Scientist: The target is a ChlI/MoxR AAA lid domain-containing protein from a Chloroflexota bacterium.

Target sequence: MGPPTQVEALEVLARREHGDPIADLAPVIDIREVIELQEACLQVVAAPAIRTYLVALLEAIRARPDVMLSASMRAGVYLQRAAQAWALFEGRDFVLPDDIKLLAIPVLAHRLGMRGRGKASEMLTEVVSALPIPPLRQH

Starting minibinder: GEDEEEEEEEIFRMAFELLLNAVIKLLEKAAEKGNEELVHKAVIMFVKLLAFFMAPPEGFDEEDVQEFIKEFREAMEEIEEELEEEEEEEEEEE

The two are predicted to dock like this:
């Protein structure tokens, strides 16, 4: 049984018809508005200091002896994108270190393989708490 | 071929549009009830969905999408169950 992929899973979600609360919802936004949101999120600034902080987070996770399978660079891109979207939701056009800290667990925890009985969320909390916060320009 | 790839992208767009609208509706319901914890969870789910949609085409794979869908469905079920419990309590008080 070769899985045809994510496309098959998404087709199931998109085509569910009987009694599915999601399928019965009237749309609030359409695909053009989603694309506009995407473009707005991409305009949110992730300054070099923020990108350095993100890379430092990923490296700190890799250095943990209790981590067997670490986060990929792809997961880092997702975390940056999520931080940009969160900043936009907050009414900002720039990312703060707190955005990365907030989203690290929800974005990364399920992507990590832990040794033994370690919990990814507890490890991430420790890593995030120990990372130095980069200086931000006051203006 | 190219026709299959174009159809796959359209299906992705439709599915993400559907999921985003579902999360927006749950966010609206959580806000109406004044449940800040549910509002926060729904906003995080909204942000994660946008991040998936914004990812470059080479930025995620099948496992990432499947894992996100599972996580999203579990969170949606949890939120819906809490809203149903609140509705039942309101009816009993009447």
């Amino acid at each position: 049984m070769g899985p045809p992929t994510q496309v098959e899973a998404l087709e199931v979600l998109a085509r569910r018809e009987h009694g599915d609360p999601i399928a019965d919802l009237a749309p609030v936004i359409d695909i053009r508005e989603v694309i506009e949101l995407q473009e707005a999120c991409l305009q949110v600034v992730a300054a070099p200091a923020i990108r350095t902080y993100l890379v430092a987070l990923l490296e700190a996770i890799r250095a943990r002896p209790d981590v067997m399978l670490s986060a990929s660079m792809r997961a880092g891109v997702y975390l940056q994108r999520a931080a940009q979207a969160w900043a936009l939701f907050e009414g900002r056009d720039f990312v703060l270190p707190d955005d990365i800290k907030l989203l690290a667990i929800p974005v990364l925890a399920h992507r990590l393989g832990m040794r033994g009985r370690g919990k990814a969320s507890e490890m991430l909390t420790e890593v995030v708490s120990a990372l130095p916060i980069p200086p931000l320009r006051q203006h | 071929g190219e026709d299959e790839e174009e159809e796959e992208e359209e299906i992705f767009r439709m599915a993400f549009e559907l999921l985003l609208n579902a999360v927006i509706k749950l966010l609206e319901k959580a806000a109406e009830k004044g449940n800040e914890e549910l509002v926060h969870k729904a906003v995080i789910m909204f942000v994660k969905l946008l991040a998936f949609f914004m990812a470059p085409p080479e930025g995620f794979d099948e496992e990432d999408v499947q894992e996100f869908i599972k996580e999203f469905r579990e969170a949606m079920e949890e939120i819906e169950e809490e809203l149903e419990e609140e509705e039942e309590e309101e009816e009993e008080e009447e």

All structures and binding effects here are computed, not measured.

Does K25D/A51N/I69V weaken the interaction? Binder K25 touches target L25 and V28, A51 touches target R81 and A82, and I69 touches target L13.

Colleague: Yes, greatly, in the prediction, and no reliable pose emerges. Added polarity or lost packing could be responsible. The starting design remains the current lead.

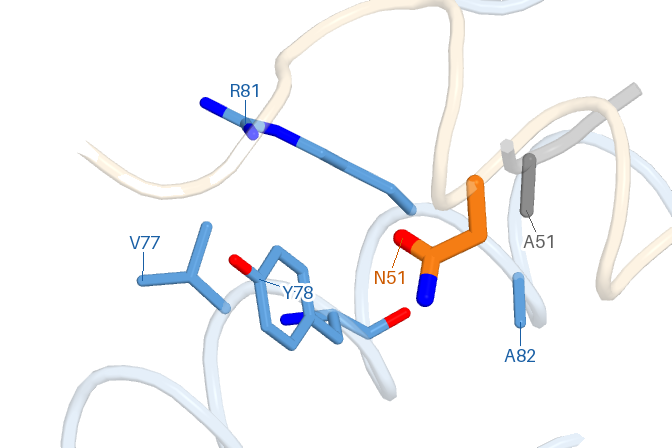
A51N near target Y78, R81 and A82, with the old side chain gray, the new one orange and target residues blue. Throughout, dashed lines are the polar contacts of just the one model drawn; a bond that most other predictions lack is treated as absent in the text.

Scientist: Which way does affinity move with E17P/N21I/V65T? Binder E17 and N21 hydrogen-bond to the target backbone, at I31 and at V28 and I29 respectively; V65 has no steady partner.

Colleague: Sharply downward, as modelled, with the pose uncertain. Proline may distort the first helix, and isoleucine cannot make asparagine's side-chain hydrogen bonds.

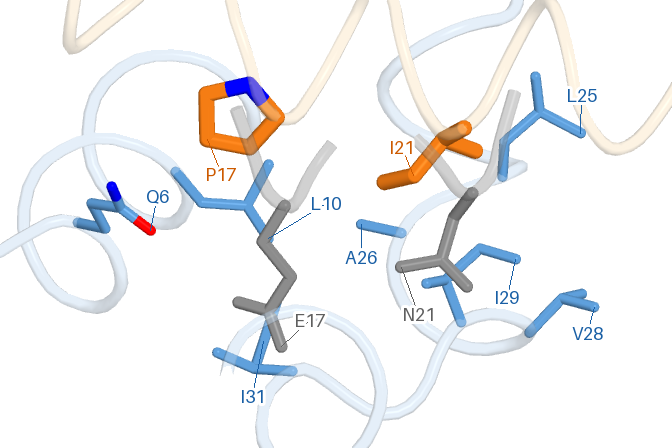
N21I and E17P near target V28, I29 and I31.

Scientist: Summarise the binding consequence of L50I/A51L/F53Y. In the second helix, these positions meet target L37, R81 and A82, and I31, V34 and Q38, respectively.

Colleague: Much reduced predicted binding, without a trustworthy pose. The substitutions are chemically mild, so shape may be what matters here.

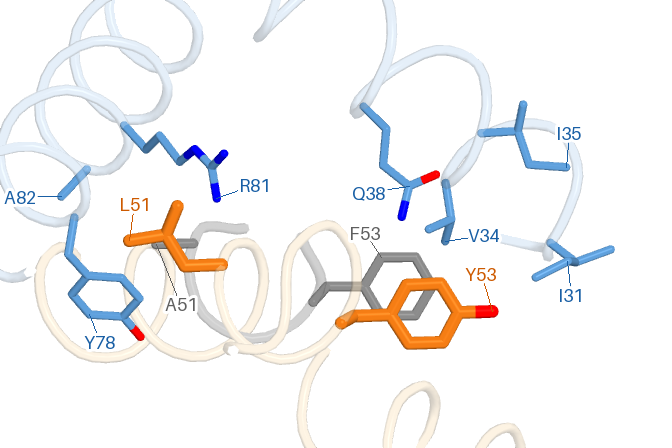
F53Y and A51L near target V34, Q38, R81 and A82.

Scientist: Consider E17F/K48M/F53R. Binder E17 contacts target D30 and I31, K48 target P106, and F53 target I31, V34 and Q38. Does it raise, lower or preserve binding?

Colleague: It raises predicted binding, and this mutant becomes the current lead. In a shifted pose, F17 covers target I29, D30, I31 and V34. M48 lies against target P106 and V107, its backbone bonding to Y78, while R53 hydrogen-bonds to target Q38. Replacing two charges beside nonpolar surfaces plausibly helps, though no substitution is isolated.

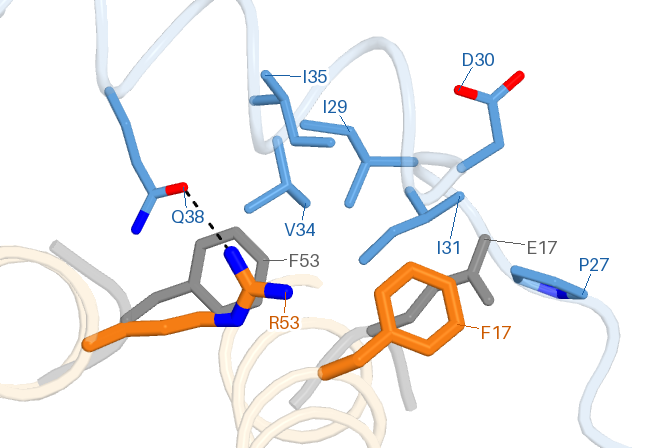
E17F and F53R near target I29, I31, V34 and Q38.

Scientist: Does H40V/V43I/L50Q weaken the interaction? Binder H40 and V43 touch target W86, H40 also reaches L102, and L50 meets target L37 and Q38.

Colleague: Yes, severely by prediction, leaving no dependable pose. Glutamine may suit the leucine's nonpolar site poorly, or isoleucine may crowd target W86.

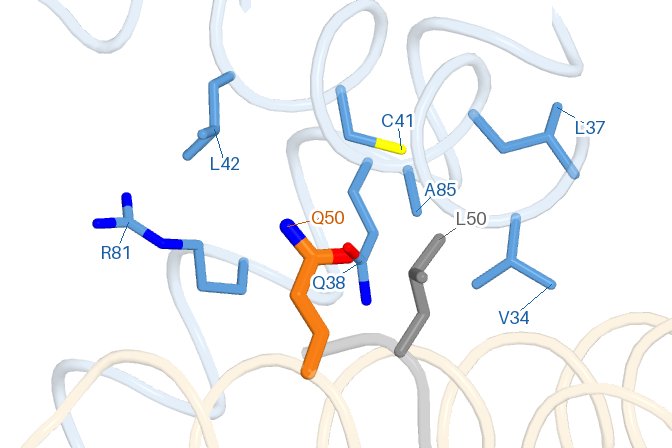
L50Q near target L37, Q38 and A85.

Scientist: Where does affinity go with V43G/V47S/F52Y? Both binder valines touch target W86, V47 also meets A82, A85 and L103, and F52 rests on target Y78.

Colleague: Strongly upward in the prediction, making this the current lead. G43 only grazes the target, S47 hydrogen-bonds to the backbone of target W86, and Y52 keeps target Y78. The first helix gains contacts with target Q6, A9 and I22. Smaller side chains may let the binder settle closer, but the three share the credit.

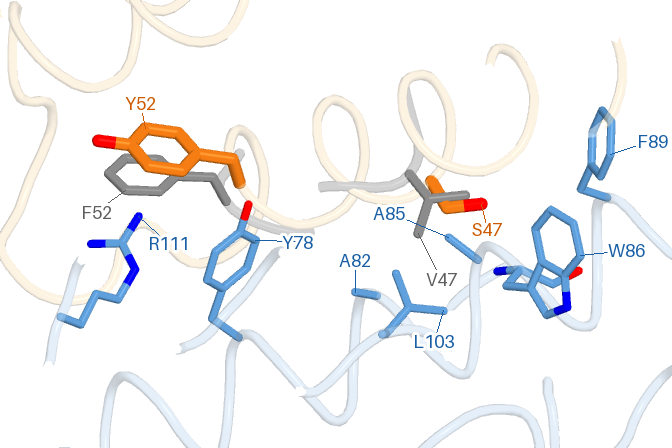
V47S and F52Y near target Y78, A85 and W86.

Scientist: What does H40K/P57Q/E71Q do to binding? Binder H40 touches target W86 and L102, loop residue P57 sits among target R74, A75, Y78 and R111, and E71 has no regular partner.

Colleague: Predicted binding falls greatly. The pose moves, K40 keeps only target L102, and neither glutamine holds a contact. Proline's rigid ring probably positions the loop.

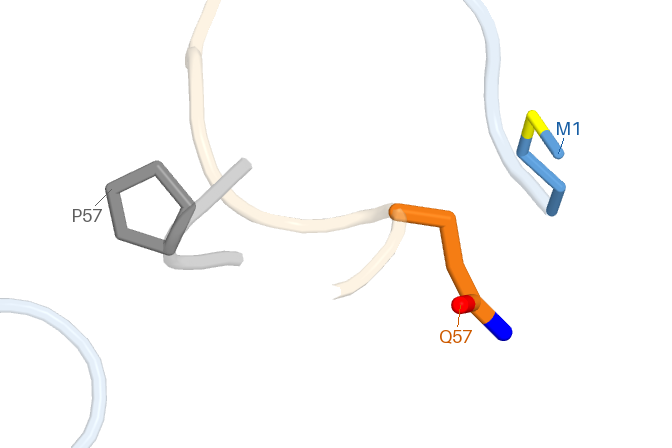
P57Q near target M1, with the old binder overlaid on the new pose.

Scientist: Consider M54R/E63Q/R73V. Binder M54 packs against target Q38, C41 and L42, R73 meets target P21, and E63 is unengaged. Is binding raised, lowered or preserved?

Colleague: Lowered substantially, as computed. The binder shifts, R54 merely brushes target Q38, and V73 meets target V12 instead. A charge likely fits methionine's largely nonpolar site badly.

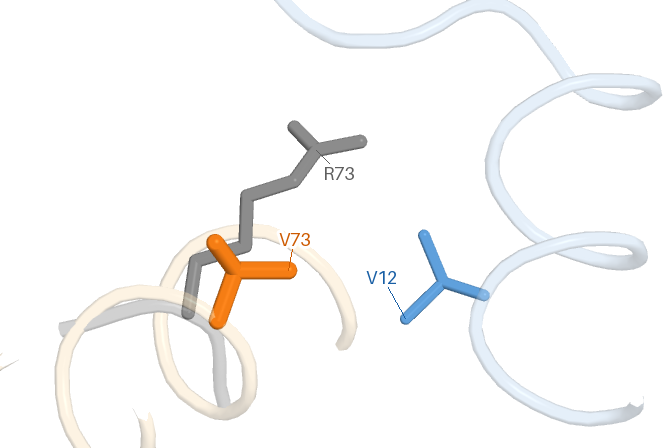
R73V near target V12, with the old binder overlaid on the new pose.

Scientist: Does F17H/L18A/N21G weaken the interaction? Binder F17 covers target I29 through I31 and V34, L18 touches target L10 and L13, and N21 bonds to the target's loop backbone.

Colleague: Yes, it is predicted to. H17 keeps its neighbours and bonds to the backbone of target I29, but A18 and G21 hardly reach the target. Their lost contacts probably outweigh that bond.

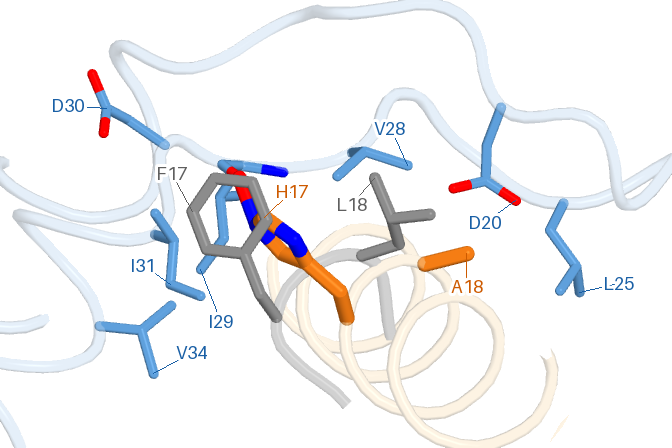
F17H and L18A near target L25, I29, I31 and V34.

Scientist: Which direction does affinity take with A51S/E58M/I69R? Binder A51 sits against target Y78, R81 and A82, E58 hydrogen-bonds to target S72, and I69 touches target L13.

Colleague: Far downward, in the model. S51 keeps its neighbours, M58 loses the bond, and R69 gains a salt bridge to target D20 and a bond to the L13 backbone. The contacts don't fully explain so large a drop, though burying serine's hydroxyl may be costly.

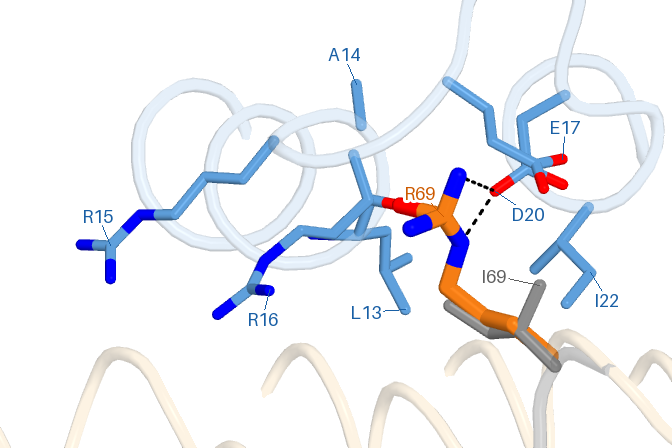
I69R near target L13, A14, D20 and I22.

Scientist: Summarise the effect of E28Y/A51V/M54H. Binder E28 skims target V28, A51 meets target Y78, R81 and A82, and M54 target Q38, C41 and L42.

Colleague: Greatly reduced binding is expected. The pose changes, Y28 finds no partner, V51 retains only target R81, and H54 scarcely touches target Q38. Every larger residue tried at 51 has been in a losing mutant, suggesting little room there.

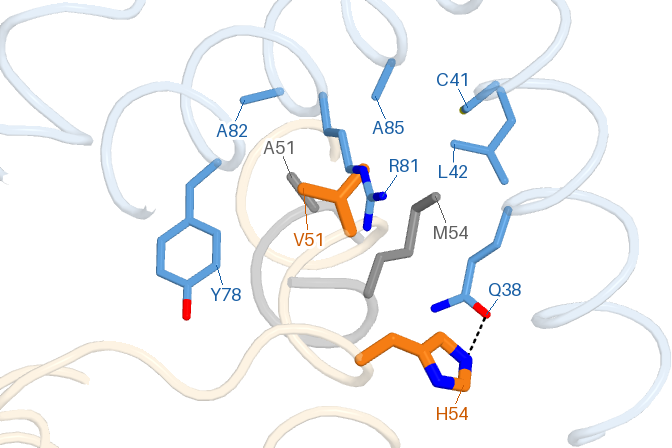
A51V and M54H near target Q38, C41, R81 and A82.

Scientist: Consider L18F/A22I/P57D. Binder L18 touches target L10 and L13, A22 target I22, and P57 the target patch around R74. Does binding rise, fall or hold?

Colleague: It falls steeply in the prediction. The binder moves, and all three positions lose steady contact. Extra bulk may displace the first helix, and the loop again lacks its proline.

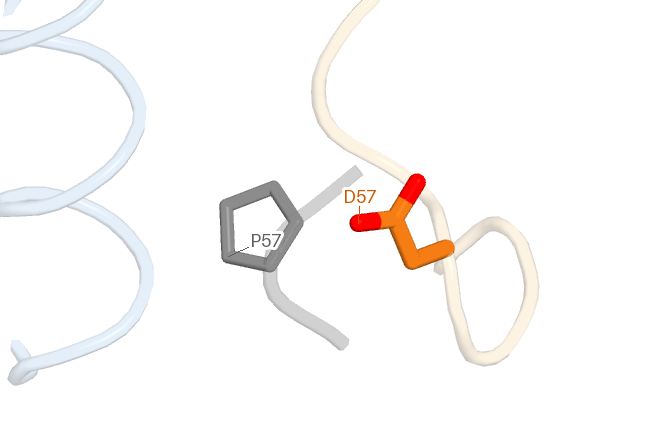
P57D, with the old binder overlaid on the new pose and no target residue close enough to draw.

Scientist: Does L20A/N21S/E62D weaken the interaction? Binder L20 touches target V34, N21 bonds to the backbone of target V28 and I29, and E62 forms a salt bridge with target R15.

Colleague: Yes, heavily, as modelled. A20 loses target V34, S21 keeps only the bond to target V28, and D62 loses the salt bridge. Each shorter side chain seems to lack the reach.

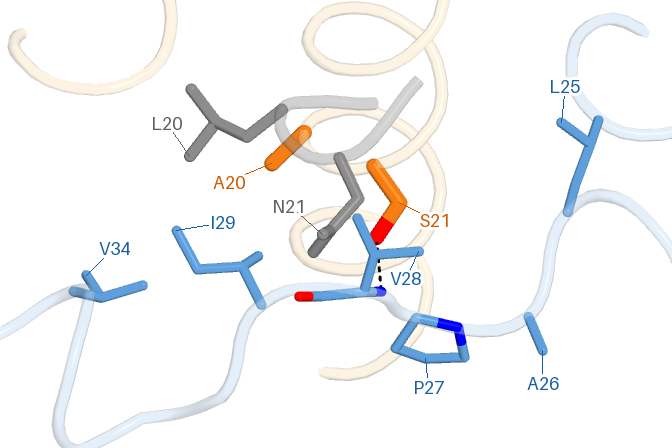
N21S and L20A near target V28, I29 and V34.

Scientist: How does affinity move with L20E/N21S/A22V? Binder L20 and N21 start with those same partners, and A22 touches target I22.

Colleague: Downward, by prediction. E20 makes only glancing contact with target V34, S21 again keeps one bond, and V22 meets target L25 instead. Serine appears an incomplete replacement for asparagine, and a charge may be unwelcome beside the target's valine.

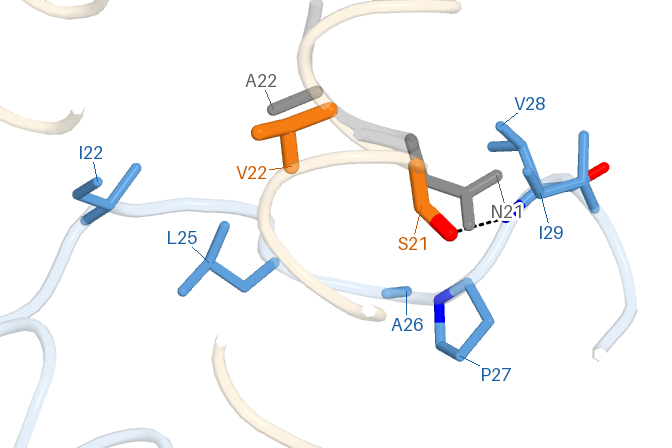
N21S and A22V near target I22, L25 and V28.

Scientist: Summarise the consequence of L19E/I24L/S47Y. Binder L19 touches target L13 and I22, I24 target V28 and I29, and S47 target A85 and W86.

Colleague: Far weaker predicted binding, with no convincing pose. Tyrosine may overfill serine's space, and glutamate puts a charge on a nonpolar patch.

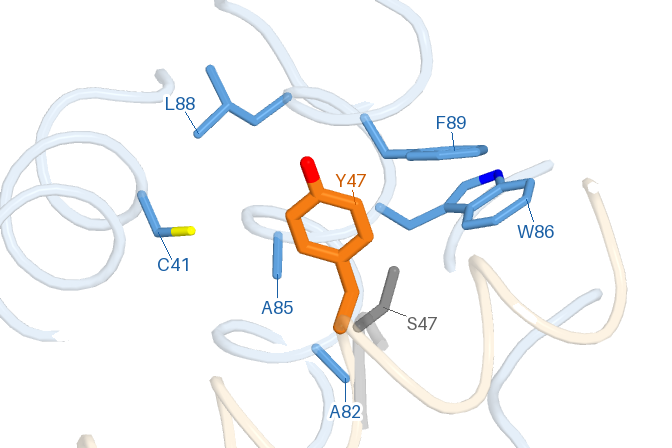
S47Y near target A85, W86 and F89.

Scientist: Consider F17H/N21T/A55I. Binder F17 and N21 hold the target loop around I29, while A55 grazes target V77, Y78 and R81. Is binding raised, lowered or preserved?

Colleague: Lowered greatly, as computed. In the altered pose, I55 meets target Y78, but H17 only brushes target I31, and T21 touches target L25 without the backbone bonds. Losing both holds on that loop is the likely cause.

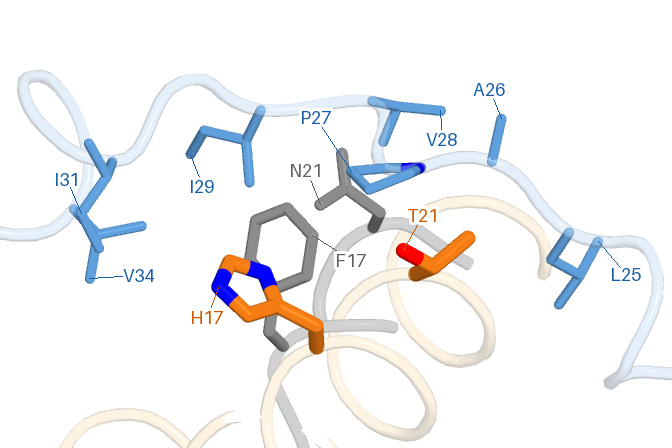
F17H and N21T near target L25, V28, I29 and I31.

Scientist: Does I44M/L50E/E67M weaken the interaction? Binder I44 touches target W86 and L102, L50 target L37, Q38 and A85, and E67 nothing consistently.

Colleague: Yes, the predicted loss is large and the pose unresolved. Mutants carrying isoleucine, glutamine or glutamate at 50 all lack a clear pose, hinting that leucine's shape matters as well as its hydrophobicity.

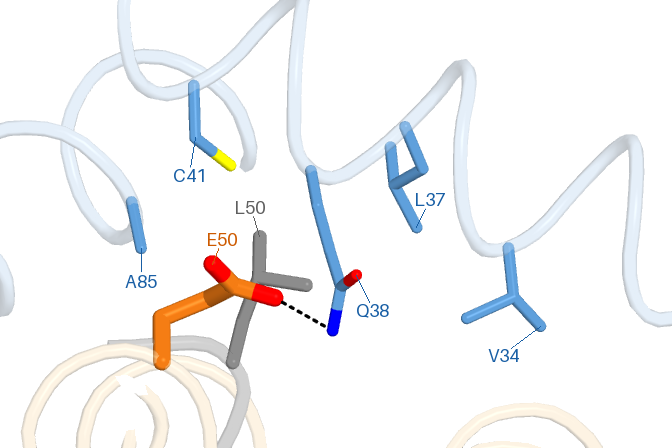
L50E near target L37, Q38 and A85.

Scientist: Which way does affinity go with E7K/E10R/Y52L? Binder E7 has no stable contact, E10 skims target T5, and Y52 lies against target Y78.

Colleague: Far downward, in the prediction. L52 still touches target Y78, K7 and R10 hold nothing, and the first helix loses contacts with target Q6 and A9. The lost ring or the reversed charges could matter; the contacts don't settle which.

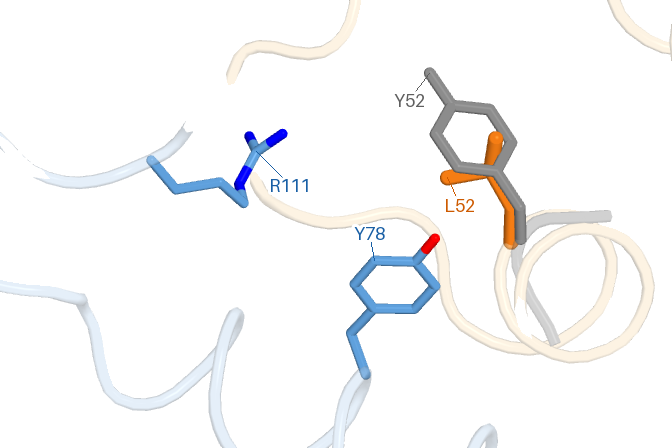
Y52L near target Y78 and R111.

Scientist: Which design is best overall?

Colleague: The one combining E17F/K48M/F53R with V43G/V47S/F52Y. It is predicted to bind far better than the start, with a confidently modelled interface.

Final sequence: GEDEEEEEEEIFRMAFFLLLNAVIKLLEKAAEKGNEELVHKAGIMFSMLLAYRMAPPEGFDEEDVQEFIKEFREAMEEIEEELEEEEEEEEEEE

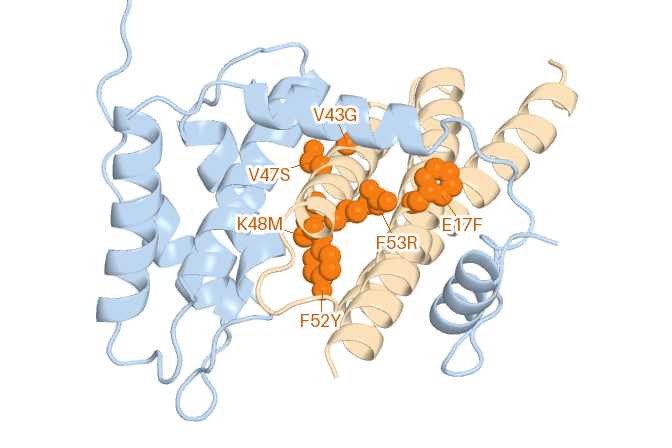
The final complex, target pale blue and binder pale orange, with side chains changed from the start as orange spheres.

Scientist: What does this target want from a binder?

Colleague: In the binder's first helix, the predictions favor phenylalanine at 17 over target I31 and V34, leucines at 18 to 20 against nonpolar surface, and asparagine at 21 bonding to the backbone of target V28 and I29.

In the second, they favor small residues at 43 and 47 beside target W86, alanine at 51 against target A82, and nonpolar M48, L50 and M54, with an aromatic ring at 52 against target Y78. Beyond it, binder P57 sits by target R74, and E62 pairs with target R15.

They disfavor bulk at binder positions 47 and 51, charges at 19, 20, 50 and 54, and replacing N21 or P57. Because substitutions came in threes, each single-position preference remains an inference.